Changing a Minibinder for Bacterial NADH Dehydrogenase, One Candidate at a Time

How does a small helical protein hold on to a patch that is greasy in the middle and polar at its edges? The target is a bacterial NADH dehydrogenase, an enzyme that takes electrons from NADH, and the sequence shown may be only one domain of it. Its site offers aromatic rings and aliphatic side chains, with acidic groups, a histidine and exposed loop backbone close by. A binder has to cover the greasy part without burying charges that find no partner. All structures and binding effects described here are computed, not measured, and whether any of these proteins really binds is unknown.

Target sequence: MGETPNLQELLRDWPDRPDSLIPVLQEIQDQFHYLPEPALREVAGHLRVPLSEVFHVATFYNCFSLEPVGRHLVQVCLGTACHVRGAPRVLDRLLRDLRLGTPGTTADFEFTLRTVRCMGCCGLAPVARVDANTYPHLTQAKVPGLLKKYRRKEQAQAAD

Starting binder, 89 residues: SRRERRLKRIKRLEKRADELIEELEELKKEAKEKFPWLSDEFVKWVRKDLEKQIKADEKYVEQVSPDGLEEKLDILEKFIEELREKAKN

This is the structural model for those sequences.
């Protein structure tokens, strides 16, 4: 269990001006993995921005999350064509490598795994997306390499 | 072809994105006192997000339609309209 981020220490590093809003929210999301409501209340007070406007910005687009989500969204197609070509095996490997019992968000907040139905992808099957990147012809063997592209290295073990 | 039609649609959506960014820049100037958080950094953040989506849609144009980009632009347009109304009150 690591040290819990301290919101007051985080806010101390930022000017108490409204134009710090986006950078502050970005740092909170990076450290907390989402924007807790109490943190948004502290931000509103620190930057002297009405809470309603802080929420308006925080809910703008899907760039911020008011609930815990992973840094990367992994979507696996389970449409009929993908299913016949082995997508369930790819999904099972993803669940094992991400240490998930069902599609969801990993404990380290690096990944959120979801399944989707995909029409017209039979030429690409099995296919997955990570954020905006598409990975066709996916196999169980390719899953570790796919995840490695997005994993953060643990600092204590980050030596070559 | 589908690829050509989608590329043309992405081009139109990119022009719409440029227009909406210009509207956001104008709102920033006009409503600076009302929305001081609406800064150069905010506009840069929105622009960067849209550019990333456009590049992704172009890269995967044969696999993924640009519907998601259009949805982002609809959300941005509504956001700007909401701010303009708040600035009048």
């Amino acid at each position: 269990m690591g040290e819990t981020p301290n919101l007051q220490e985080l806010l101390r590093d930022w000017p108490d001006r409204p134009d710090s809003l986006i950078p502050v929210l970005q740092e909170i999301q990076d450290q907390f993995h989402y924007l807790p409501e109490p943190a948004l209340r502290e931000v509103a007070g620190h930057l002297r921005v009405p809470l309603s406007e802080v929420f308006h910005v925080a809910t703008f687009y899907n760039c911020f999350s008011l609930e815990p989500v992973g840094r990367h969204l992994v979507q696996v197609c389970l449409g009929t064509a993908c299913h016949v070509r082995g997508a369930p095996r790819v999904l099972d490997r993803l669940l094992r490598d991400l240490r998930l019992g069902t599609p969801g968000t990993t404990a380290d907040f690096e990944f959120t795994l979801r399944t989707v139905r995909c029409m017209g992808c039979c030429g690409l099957a099995p296919v997955a997306r990570v954020d905006a990147n598409t990975y066709p012809h996916l196999t169980q063997a390719k899953v570790p390499g796919l995840l490695k592209k997005y994993r953060r290295k643990e600092q204590a073990q980050a030596a070559d | 072809s589908r690829r050509e039609r989608r590329l043309k649609r992405i081009k139109r959506l990119e022009k719409r994105a440029d227009e909406l960014i210009e509207e956001l820049e104008e709102l920033k100037k006009e409503a600076k006192e009302k929305f001081p958080w609406l800064s150069d950094e905010f506009v840069k953040w929105v622009r960067k997000d849209l550019e990333k989506q456009i590049k992704a849609d172009e890269k995967y144009v044969e696999q993924v339609s640009p519907d998601g980009l259009e949805e982002k632009l609809d959300i941005l347009e509504k956001f700007i309209e909401e701010l303009r109304e708040k600035a009048k009150n």

On the target, F60, Y61 and F64 supply the rings, I22 and P23 add greasy surface, and D19, E53 and H56 bring charge or polarity. In the starting model, the binder's second helix (F42, W45, V46, D49) and third helix (K72, I75, L76, F79, E82) lie across this patch, while the loop residues F35, P36, W37 and S39 reach its edge. The template is always the best design so far, and each candidate is compared with it.

1. Q: The first candidate is D49E/F79W. In the template, the binder's D49 packs against the target's Y61, and F79 against H56 and F60. What do a longer acid and a larger ring do?

A: The candidate is predicted to bind far worse, so the template stays. The model finds no reliable placement for either new side chain. Tryptophan may simply be too large for the space F79 fills, but the pair is not separated, so E49 may share the blame.

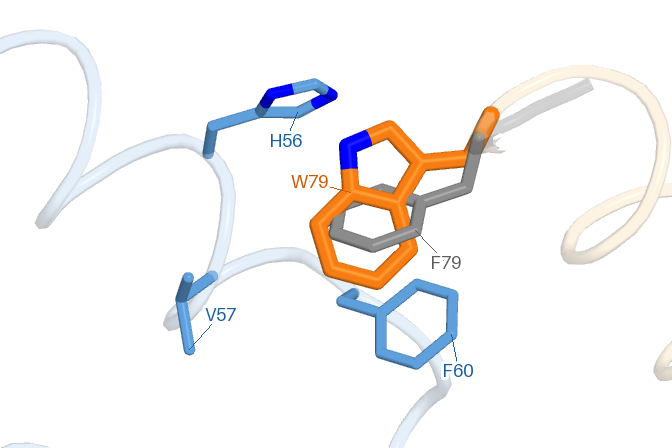
Close-up of F79W near target residues H56, V57 and F60, with the old side chain in gray, the new one in orange and the target in blue. The close-ups each come from a single predicted structure, whose polar contacts are dashed; the text follows the consensus of the predictions, so the two can differ.

2. Q: Next comes E41L/Q53R/E62D. The binder's E41 rests on the target's P23; Q53 and E62 have no steady contact. Does the trio change binding?

A: It is predicted to bind about as well as the template, which is kept. L41 still rests on P23, and D62 touches nothing steadily. R53 lies near the target's R129, and two positive charges so close may offset any gain from the greasier L41.

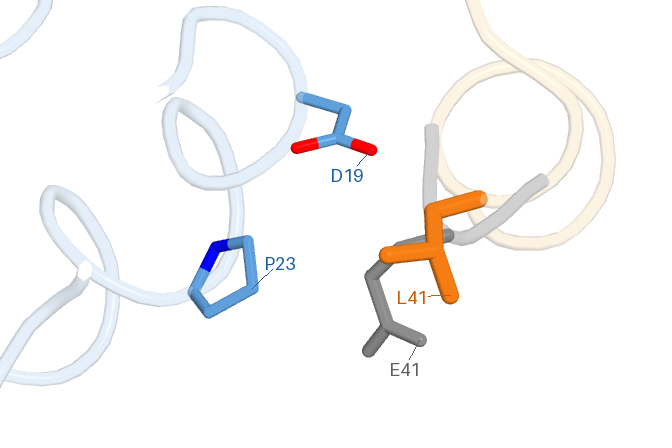
Close-up of E41L, with target residues D19 and P23.

3. Q: In V46Y/Y60S, one side chain grows and another shrinks. The binder's V46 packs on the target's F60, and its Y60 on T134. What follows?

A: The change is expected to hurt, and the template is unchanged. Neither new residue gets a dependable position in the model. Tyrosine is much bulkier than valine and may not fit where V46 sits, though this candidate alone cannot clear Y60S.

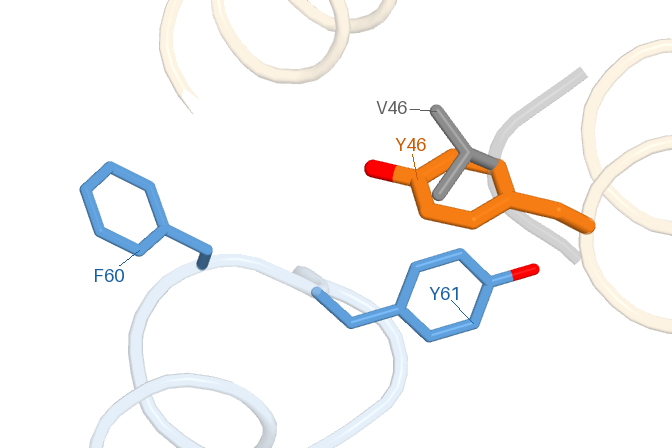
Close-up of V46Y, with target residues F60 and Y61.

4. Q: The candidate E41L/D49Q brings back the leucine at 41, where E41 touches the target's P23, and pairs it with a neutral side chain at 49, where D49 touches Y61. Is the pair an improvement?

A: Yes, it is predicted to bind better, and both mutations enter the template. L41 keeps to P23, while Q49 packs on Y61 and also C63, although the binder's F42 loses its contact with F60. Glutamine stays polar without aspartate's charge, which may suit this largely greasy surface. The earlier trio with E41L brought no gain, which hints at D49Q without proving it.

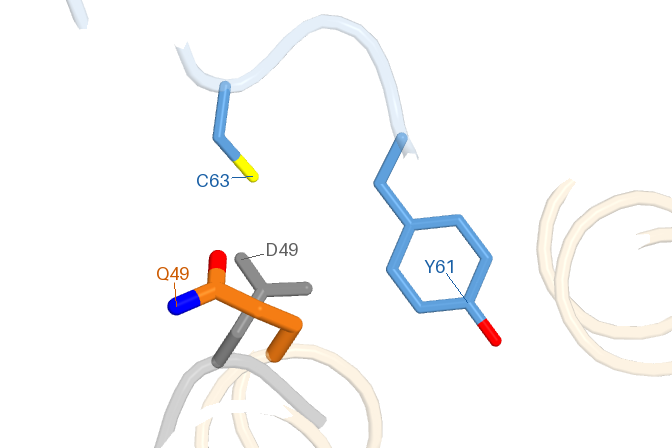
Close-up of D49Q, with target residues Y61 and C63.

5. Q: Now K8R/E82D, two swaps that preserve charge. The binder's K8 has no steady contact with the target, while E82 hydrogen-bonds to H56. Does the shorter acid matter?

A: Little changes: the candidate is predicted to bind about equally well and is not adopted. R8 still touches nothing steadily, and D82 makes only slight contact with H56, probably because aspartate is shorter. The model seems to tolerate the weakened contact.

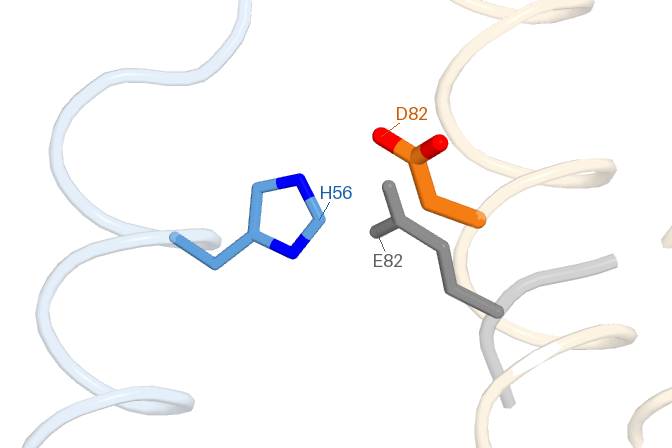
Close-up of E82D, with target residue H56.

6. Q: K59E stands alone and reverses a charge. The binder's K59 has no steady contact with the target. Can such a position count?

A: This mutation is predicted to bind better, and it joins the template. E59 makes no steady contact either, and V46 even loses its packing on the target's F60. The contacts do not explain the gain.

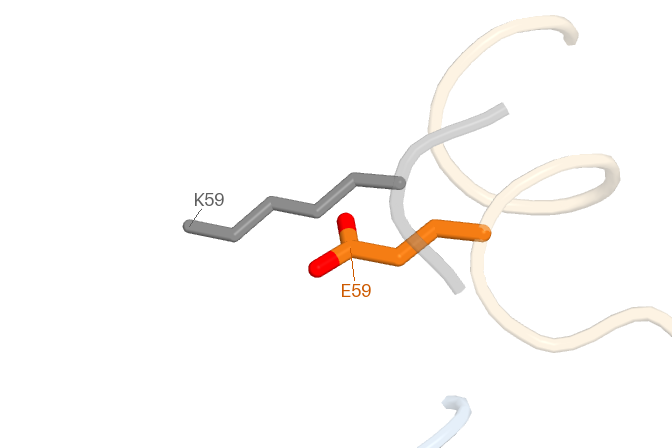
Close-up of K59E, where no target residue is close enough to be drawn.

7. Q: F35L/E62D trims an aromatic side chain and shortens an acid. The binder's F35 packs on the target's E53, and E62 has no steady contact. Is the ring needed?

A: The candidate is predicted to bind worse, and the template stands. L35 has only a faint contact with E53, and D62 has none that is steady. Losing the broad phenylalanine ring is the likelier cause, since E62D also sat in an earlier candidate that did no harm.

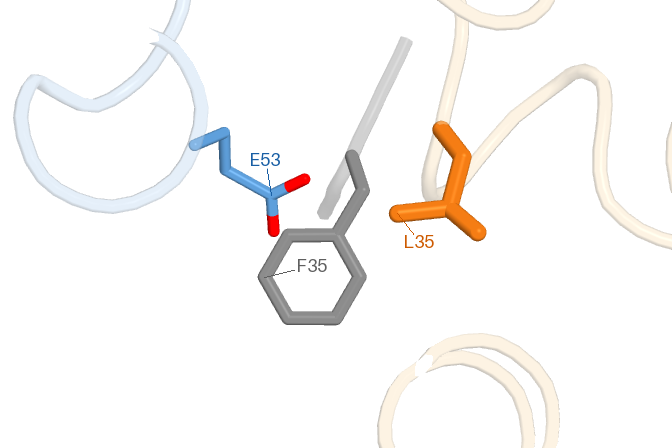
Close-up of F35L, with target residue E53.

8. Q: Y60S returns, this time by itself. In the present template the binder's Y60 no longer has a steady contact with the target. What does removing its ring do?

A: Next to nothing: binding is predicted to be about the same, and Y60 is retained. S60 is equally without steady contact, so little is lost. This makes V46Y the stronger suspect in the earlier, worse pair, although the template has changed since.

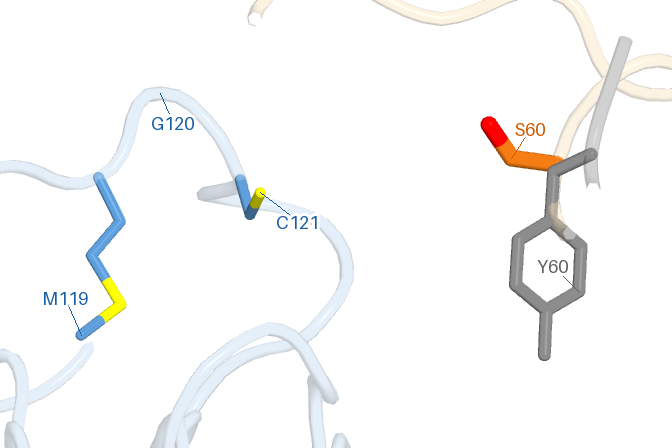
Close-up of Y60S, with target residues M119, G120 and C121.

9. Q: W45Y/Q53R/E62D alters the middle of the interface. The binder's W45 packs on the target's I22, F60, C63 and F64; Q53 and E62 lack steady contacts. What does a smaller ring with a hydroxyl do here?

A: The trio is predicted to bind better, and all three mutations are carried forward. The binder shifts. Y45 now packs on I22, Q26, Y61 and F64 and hydrogen-bonds to S65. R53 hydrogen-bonds to the backbone of L66 and E67 and packs on E67 and P68, while D62 stays without steady contact. F42 and V46 gain contact with F60, but W37 gives up its packing on V49 and E53. Tyrosine can combine ring contacts with a polar one, a plausible advantage, though R53 may contribute.

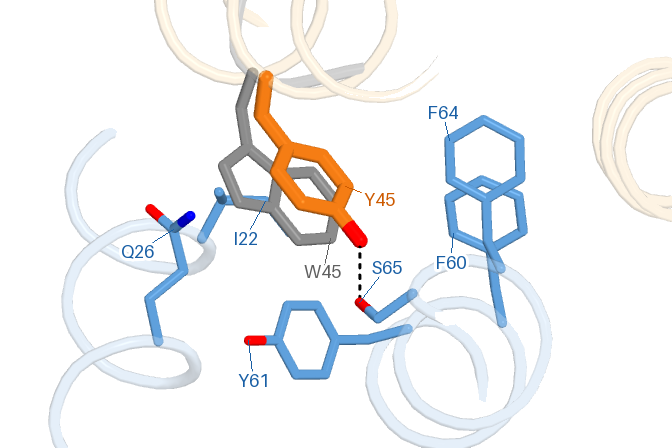
Close-up of W45Y, with target residues I22, Q26, F60, Y61, F64 and S65.

10. Q: E19K/Q63D changes charge at two binder positions, neither of which steadily touches the target. Does it register?

A: Hardly, since the candidate is predicted to bind about the same, and the template remains. K19 and D63 also lack steady contacts, which fits the flat result.

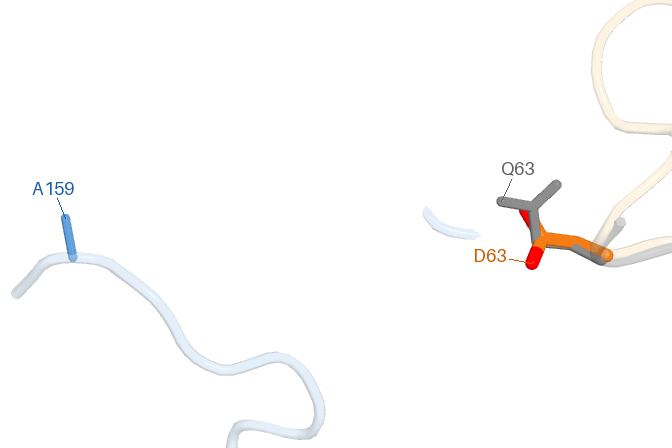
Close-up of Q63D, with target residue A159.

11. Q: What if Q63D is made alone, again from a binder residue without steady contact?

A: Again the predicted binding is about level, and the mutation is not kept. D63 finds no steady partner. The binder's V64 loses its packing on the target's F109, at no visible cost.

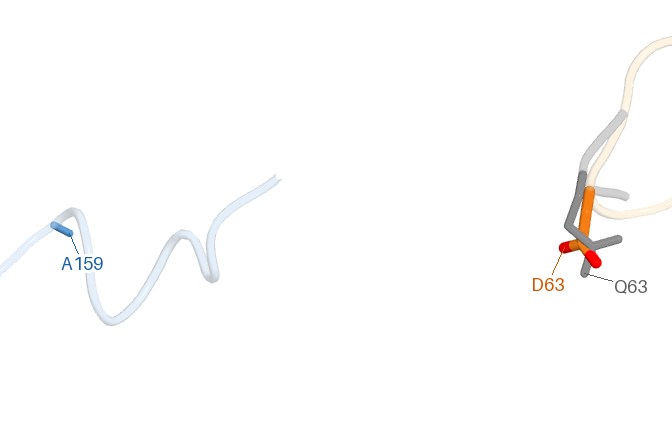
Close-up of Q63D, with target residue A159.

12. Q: E22K reverses a charge on the binder's first helix, where E22 has no steady contact with the target. Does it act as K59E did?

A: No, predicted binding is about unchanged, and E22 stays. K22 makes no steady contact either, so this helix position appears to matter little.

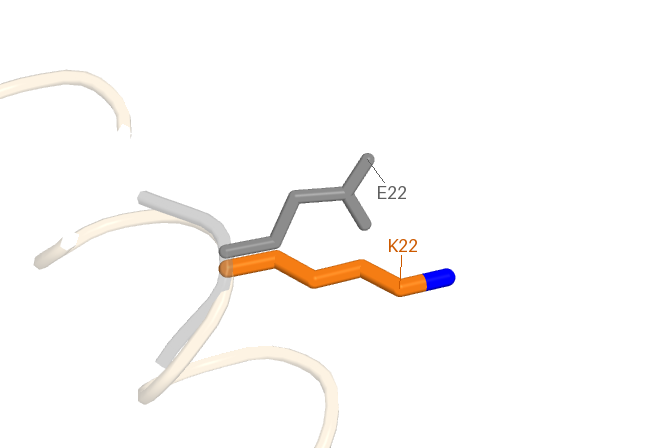
Close-up of E22K, where no target residue is close enough to be drawn.

13. Q: L41I/Y45W puts tryptophan back. The binder's L41 lightly touches the target's D19 and P23, while Y45 packs on I22, Q26, Y61 and F64 and hydrogen-bonds to S65. Can the larger ring do as well?

A: It is predicted to bind far worse, and the template holds. The binder shifts, and W45 packs on I22, F60, C63 and F64 without the bond to S65. I41 packs more firmly on P23. Losing the polar contact at 45 is a reasonable explanation, but I41 is not ruled out.

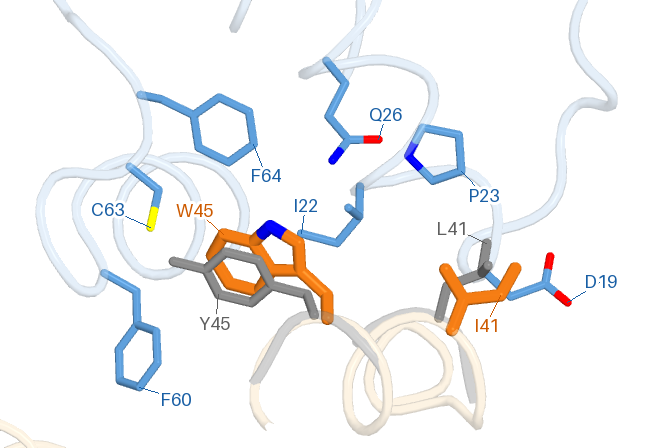
Close-up of L41I/Y45W, with target residues D19, I22, P23, Q26, F60, C63 and F64.

14. Q: R53K/A56L/Q63D works near the target's L66. The binder's R53 hydrogen-bonds to the backbone of L66 and E67 and packs on E67 and P68; A56 lightly touches P68; Q63 has no steady contact. What does the trio do?

A: It is expected to help, and all three mutations enter the template. After another shift, K53 packs on L66, L56 grazes L66 and Q75, and D63 lightly meets R117 and C118. Elsewhere Q49 hydrogen-bonds to the backbone of L66, K52 packs on L66, and K72 hydrogen-bonds to the backbone of C63. Fuller cover of greasy L66 may be the reason. Q63D alone was neutral, but the other two are not separated.

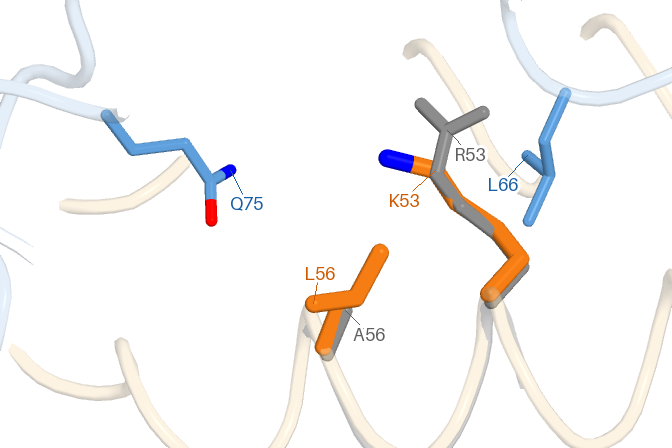
Close-up of R53K and A56L, with target residues L66 and Q75.

15. Q: F42M/E59K/Y60L replaces two rings and restores a lysine. The binder's F42 packs on the target's I22 and F60, E59 has no steady contact, and Y60 lightly touches C118 and M119. Does binding survive?

A: The candidate is predicted to bind worse, and the template is kept. M42 still packs on I22 and F60, while K59 and L60 have no steady contact. The binder shifts, and Q49, K52 and K53 all lose their contacts with L66, which may account for the drop. No single mutation can be blamed.

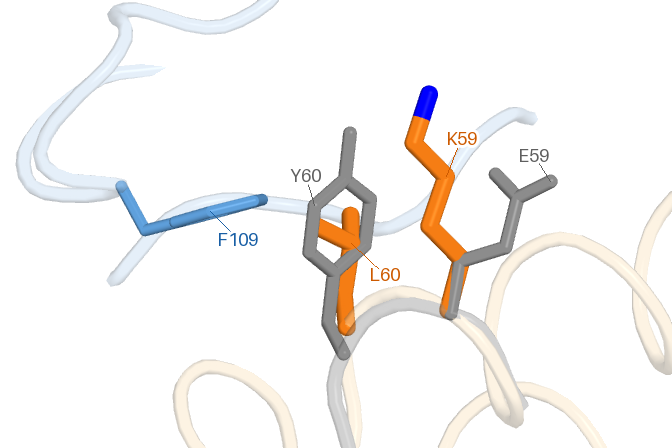
Close-up of Y60L and E59K, with target residue F109.

The best design is therefore the template from candidate 14. It carries E41L, W45Y, D49Q, Q53K, A56L, K59E, E62D and Q63D, and it is predicted to bind far better than the starting binder.

Final binder: SRRERRLKRIKRLEKRADELIEELEELKKEAKEKFPWLSDLFVKYVRKQLEKKIKLDEEYVDDVSPDGLEEKLDILEKFIEELREKAKN

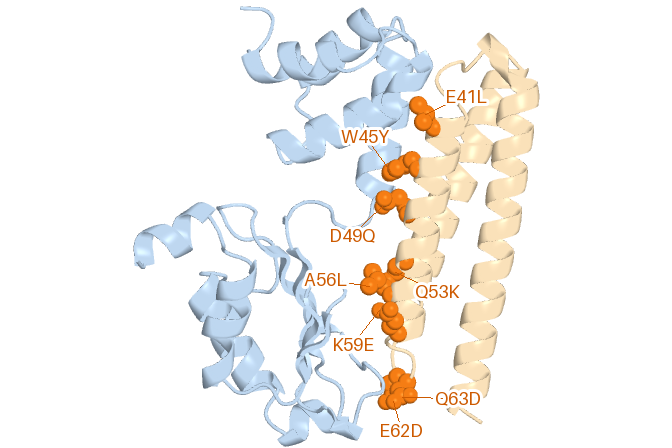
The whole final complex, with the target in pale blue, the binder in pale orange and the side chains that differ from the start as orange spheres.

What does this target want from a binder? The predictions favor greasy side chains over F60 and F64: in the final model F42, V46, I75, L76 and F79 do this work. Keep position 46 small and be wary of tryptophan at 79, though both warnings come from paired mutations. Position 45 favors tyrosine, which packs among the rings and reaches S65; tryptophan fared worse in both comparisons, each time with other changes alongside. At 49, neutral glutamine looks better than an acid. Lysines at 52 and 53 cover L66, and K72 bonds to the backbone of C63, F64 and S65. At the edge, an aromatic residue at 35 seems worth keeping, while W37 and E82 meet E53 and H56 in the final model. W37 was never varied, and shortening E82 cost little. Glutamate at 59 is favored over lysine for reasons the contacts do not show. Changes at 19, 22 and 60 offer little by themselves.